Client: The target is a reverse transcriptase homolog from Oscillatoriophycideae.

Target sequence: MVVILKPLDDADKILKDIQEFLAIRGLKVSERKTKLLLATDGFDFLGWHFKVQTNGKFRCVPSKDNYKAFRQKVKEIVNCSNYGARAKAEKLAPLVRGWRNYHRYCRMDSSRFSLWRTAHRAFKVFNKEKKLNRYTATELIKKAFPAVPYSENRYVNVKGNKSPYDGDEVYWSKRNSKLYDGATSKMY

Starting minibinder: NIIDKYKGLSPEEFLREVVRNGYSLADVLNEIFESDNKEYRELFKRLDKVLDEKGDDFIYEIEEE

A model of the two together, with the target as the first chain:
């Protein structure tokens, strides 16, 4: 659970109020897992990293651990001696699609650069195969890492008091019914 | 274009200027990579080498500045 405080809020009082609320229900706050942080320090939640940058801009990116896990999964497929580059590309495509979908609300440049760099490392391995040239290796990488539009409006802007938990099934059903389409204009 | 503007810088400074000025580093690098221009291909080799040497955190460090 993440609680966002105003600068003048009394964090100790609010924590005590939360503890009392949970105690009525037989629940207890874990001291080990409870941290008080400035928004400018950043924090990880559900595989994302949230931070207010020093220039005042809000940032949501994949957490460092989530990037590491993704890169390791890609590395395992790319370096597997049991598959040729075409089979590797076919195995990578669903992994990359899942990664993009999970992080679709993240800031584009950091997420796109991480994907671009991961794809380029895979390209180097594919390009070393004797039966592939640069063009063919590039086409396999485009299959594994297809271009998709990155846009800040891929997620629906939320009005000030709207929440996924507010029970407004009509609003959230309409918002969530849109389909994502892949763009093929660029490699990443 | 910004590639021609910054190509005279060291590879590290090229990366810093692209990031600091708000350009998409992925789009810039991809355009250099896909070019048939010999100068751009040599530029890409130098940029690729710096990215390998600095590691994955280098770009995030620039973004945090």

Consultant: All structures and binding outcomes here are predictions, with no measured affinities behind them.

Client: What do E34Q and E63L do in the first trial?

Consultant: Predicted binding is stronger, making this the baseline. In binder helix 5, E63 only grazes the target, whereas L63 rests against target S110 and forms a backbone hydrogen bond with R107. Binder position 34, in helix 3, stays peripheral. Leucine's packing may help, but the binder also shifts, and neither mutation is tested alone.

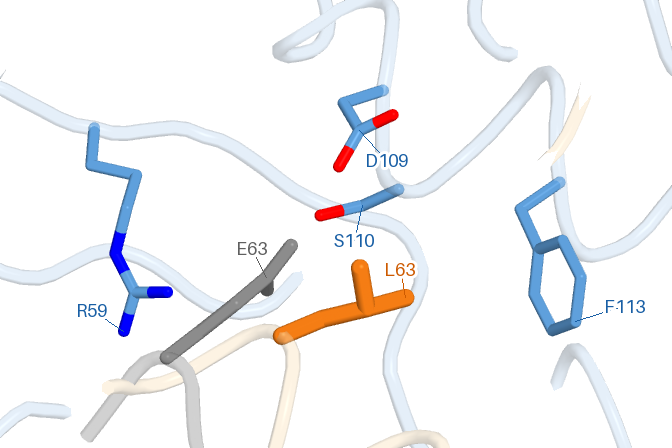
E63L, with the old side chain gray, the new one orange, and target R59, D109, S110 and F113 blue. These views use one predicted model apiece and draw its polar contacts as dashes; the text follows the consensus of the predictions, so the two can differ.

Client: How about Q34V, F44Y and D48L?

Consultant: Predicted affinity is much lower, with no reliable binding arrangement. In baseline helix 4, F44 lies against target W116 and H120, while D48 forms salt bridges with target R117 and K124. Leucine cannot pair with those charges, and tyrosine adds a hydroxyl that may fit poorly.

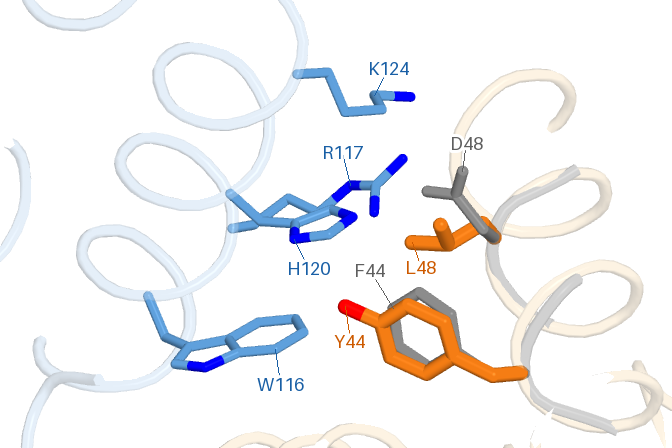
D48L and F44Y overlaid on the earlier pose, near target W116, R117, H120 and K124.

Client: And A26P, L29F and E64L?

Consultant: This is expected to be a weaker binder, and its placement is uncertain. Baseline A26 and L29 both meet target F113 and W116, while binder E64 pairs with target R59. Proline could distort helix 3, phenylalanine could crowd the aromatic patch, and leucine gives up a charge pair.

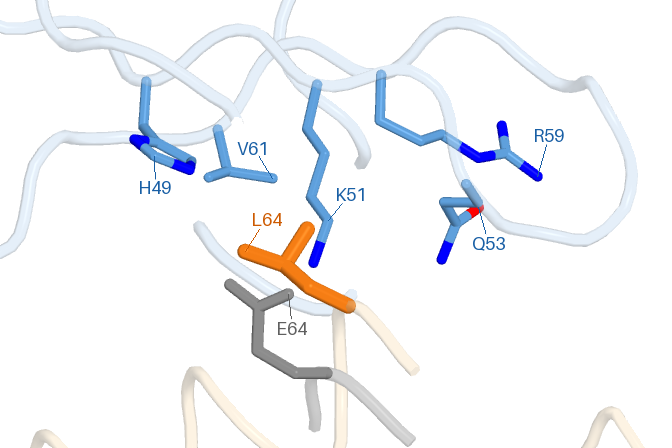
E64L beside target H49, K51, Q53, R59 and V61.

Client: What happens with D48S and D52F?

Consultant: Predicted binding is far weaker, and no dependable complex emerges. Both baseline aspartates reach from helix 4 to target R117 and K124. Neutral replacements probably leave that positive patch without partners.

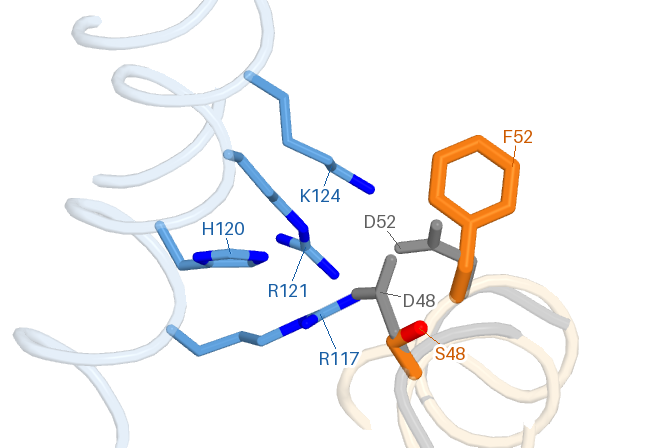
D52F and D48S superimposed on the earlier pose, with target R117, H120, R121 and K124.

Client: What about D56R, L63F and E64R?

Consultant: Predicted affinity is far lower, without a trustworthy placement. In baseline helix 5, D56 pairs with target R71 and R121, and E64 with target R59. Reversing both charges plausibly turns attraction into repulsion, although bulkier F63 might also fit badly against target S110.

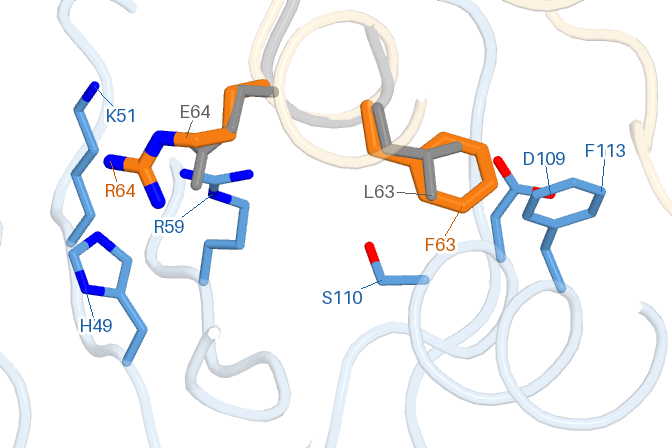
L63F and E64R overlaid on the earlier pose, near target K51, R59, D109 and S110.

Client: How do S24D, N30Q and E61D fare?

Consultant: Predicted affinity is higher, and all three join the baseline. Binder loop position 24 trades a hydrogen bond with target R112 for a salt bridge. In helix 3, the longer Q30 contacts target M187 and hydrogen-bonds to target W116, which N30 only skims. In helix 5, D61 pairs with target K64, whereas E61 has no consistent partner. Any of these could contribute.

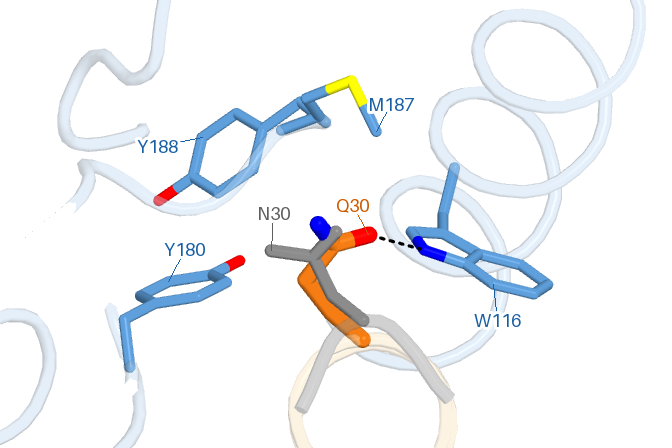
N30Q among target W116, Y180, M187 and Y188.

Client: What does Y60L do?

Consultant: It is expected to be a stronger binder and becomes the baseline. The contacts do not explain why. Y60, in binder helix 5, touches target K64, Y67 and S110 and hydrogen-bonds to S114, while leucine merely brushes S110 and S114. More contact need not mean higher predicted affinity.

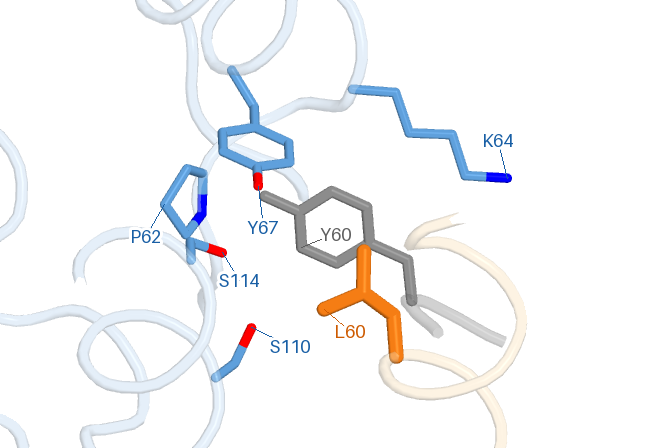
Y60L with target P62, K64, Y67, S110 and S114.

Client: And I59V, E64D and E65Q?

Consultant: Predicted binding is much weaker, so the baseline stands. Binder V59 keeps isoleucine's contact with target F113. Binder D64 exchanges a backbone hydrogen bond to target Q53 for one to R59, adding salt bridges to R59 and R107. The binder's terminal residue loses only a faint contact with Q53. None of this clearly accounts for the drop.

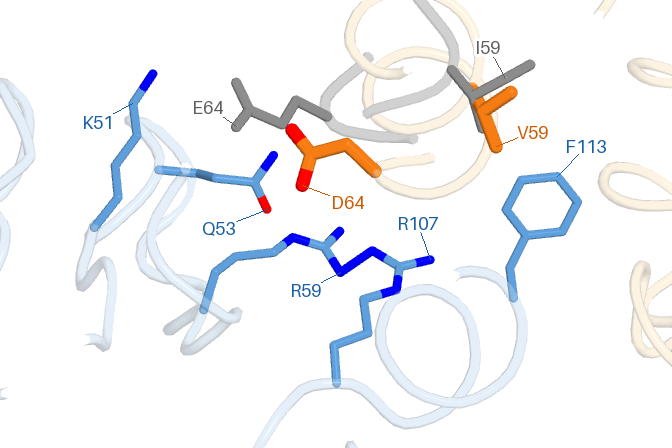
E64D and I59V near target K51, Q53, R59, R107 and F113.

Client: What comes of F33I?

Consultant: Expect a much weaker binder. F33, in binder helix 3, nestles against target H120, F123 and R134, with a backbone hydrogen bond to R134. Isoleucine retains only H120, the binder moves, and its D52 loses the salt bridge to target K124. This single mutation suggests that the patch needs a broad, flat ring.

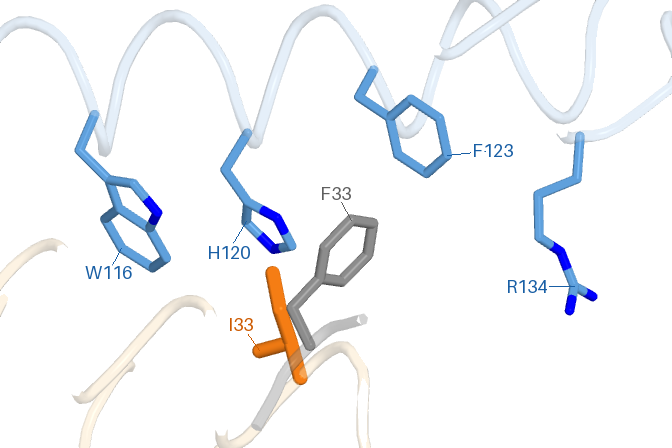
F33I beside target W116, H120, F123 and R134.

Client: How does the trial of D48T and L63R go?

Consultant: Predicted affinity is much lower, and the binder docks differently. T48 touches target W116 in place of aspartate's salt bridges to R117 and K124. Binder R63 gains a salt bridge to target D109, but loses leucine's contact with S110 and approaches the positive R107. Lost attraction and new repulsion may both matter.

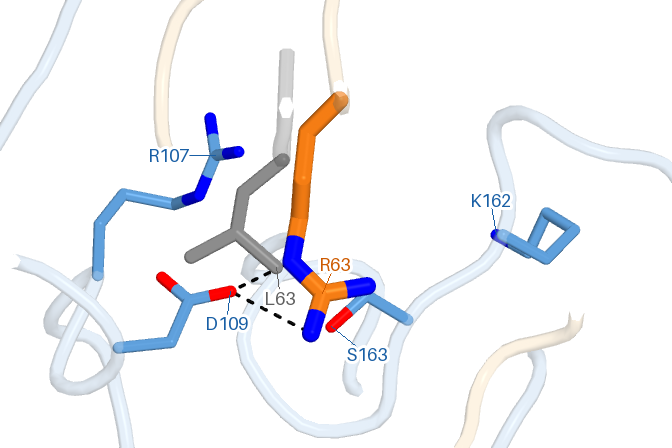
L63R with the old binder overlaid on the new pose, near target R107, D109, K162 and S163.

Client: What about Y23G and L60A?

Consultant: Predicted binding is far weaker. Binder Y23, in a loop, and L60 make only glancing target contacts. After mutation the binder shifts: G23 has no regular partner, A60 meets target R59, and binder Q30 loses its hydrogen bond to target W116. The larger side chains may support the binder's own shape.

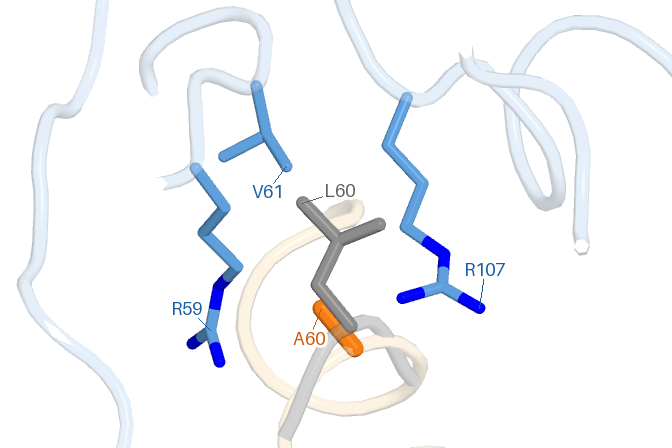
L60A with the old binder superimposed on the new pose, beside target R59, V61 and R107.

Client: And D48E with L51Y?

Consultant: That is expected to be a far weaker binder, with no settled placement. Baseline D48 pairs with target R117 and K124, and its helix 4 neighbour L51 leans on R117. Glutamate preserves the charge, so its extra length or tyrosine's bulk may be responsible.

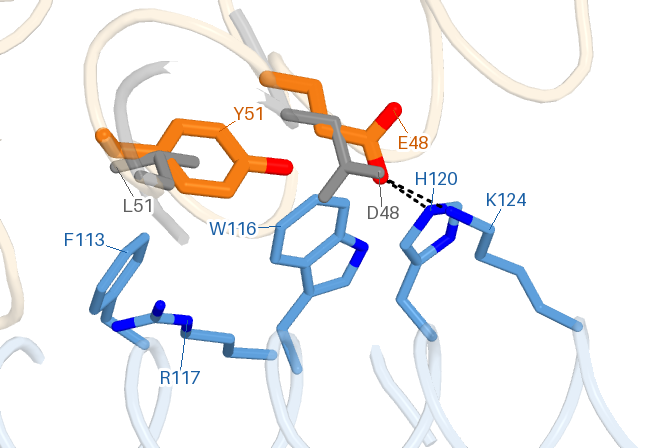
L51Y and D48E among target F113, W116, R117, H120 and K124.

Client: What follows from A26Y, Q30A and L60R?

Consultant: Predicted affinity is far lower, and the new contacts are uncertain. Baseline A26 fits against target R112 and W116, where tyrosine may lack room. Alanine cannot reproduce binder Q30's hydrogen bond to W116, and binder R60 brings positive charge toward an already basic surface.

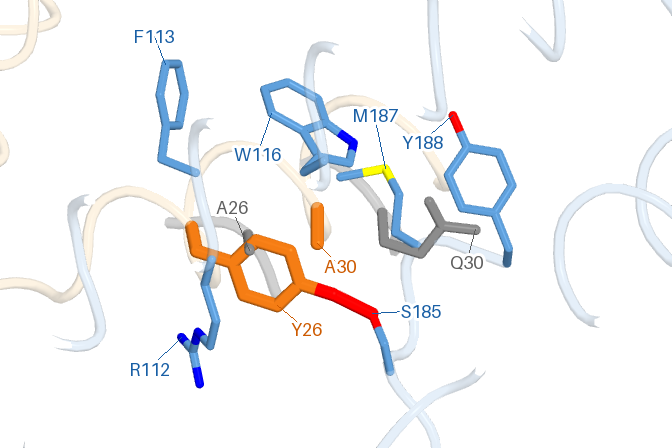
A26Y and Q30A near target R112, F113, W116 and Y188.

Client: How about D52F and D56T?

Consultant: Predicted binding is much weaker, with no convincing arrangement. Baseline D52 pairs with target R117 and K124, while D56 pairs with target R71 and R121 and hydrogen-bonds to Y67. Losing those acids is the likely cause, though their shares cannot be separated.

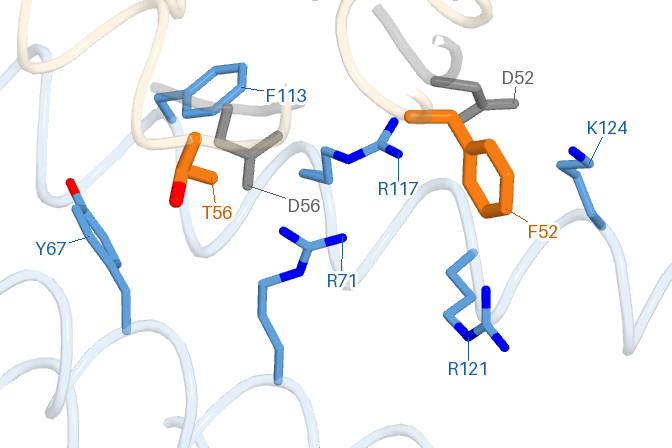
D56T and D52F with target Y67, R71, R117, R121 and K124.

Client: What does R41E do?

Consultant: Predicted affinity is much lower. R41, in binder helix 4, sits near the similarly charged target R134, yet glutamate finds no lasting partner. The binder shifts, losing F33's backbone hydrogen bond to R134 and the packing of D24 and A26 against target R112. Why is unclear, but an apparent repulsion can be a poor guide.

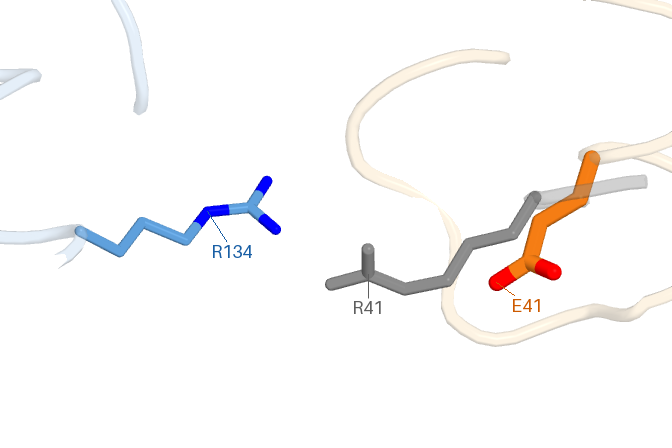
R41E with target R134.

Client: And E64D alone?

Consultant: Predicted binding is stronger, and the mutation is kept. In helix 5, E64's backbone hydrogen bond to target Q53 gives way to salt bridges from D64 to target K51 and R59. The shorter acid may suit these strand residues better. Its earlier setback on the same baseline therefore points to I59V, E65Q or their interplay with it.

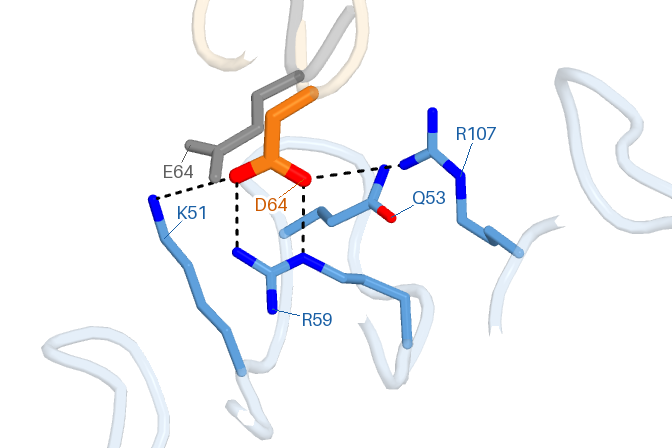
E64D beside target K51, Q53, R59 and R107.

Client: Which design is best overall?

Consultant: That one, carrying S24D, N30Q, E34Q, Y60L, E61D, E63L and E64D. It is expected to be a much stronger binder than the starting design, and its interface is modelled with confidence.

Final sequence: NIIDKYKGLSPEEFLREVVRNGYDLADVLQEIFQSDNKEYRELFKRLDKVLDEKGDDFILDILDE

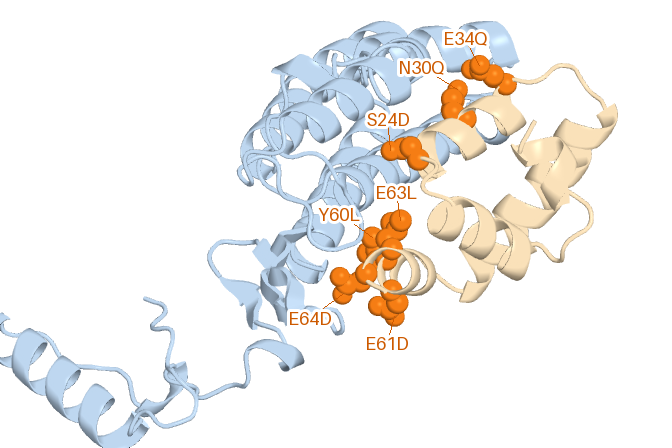
The final complex, with the target pale blue, the binder pale orange and side chains that differ from the start as orange spheres.

Client: What does this target want from a binder?

Consultant: The predictions favor acids around a hydrophobic centre. Binder D48, D52 and D56 engage the target's basic cluster of R71, R117, R121 and K124. On the flanks, binder D24 and D27 pair with target R112, and binder D64 with target K51 and R59.

In the centre, binder L25, a small A26, L29, F44, I59 and L63 cover target F113 and W116, while binder Q30 adds a hydrogen bond to W116. An aromatic F33 suits target H120 and F123. At binder position 60, leucine is favored over tyrosine.

The predictions argue against replacing F33 with isoleucine or reversing R41's charge. They also discourage removing the central aspartates, adding arginines to helix 5, and enlarging binder positions 26, 29 or 51, though those warnings rest on combined mutations.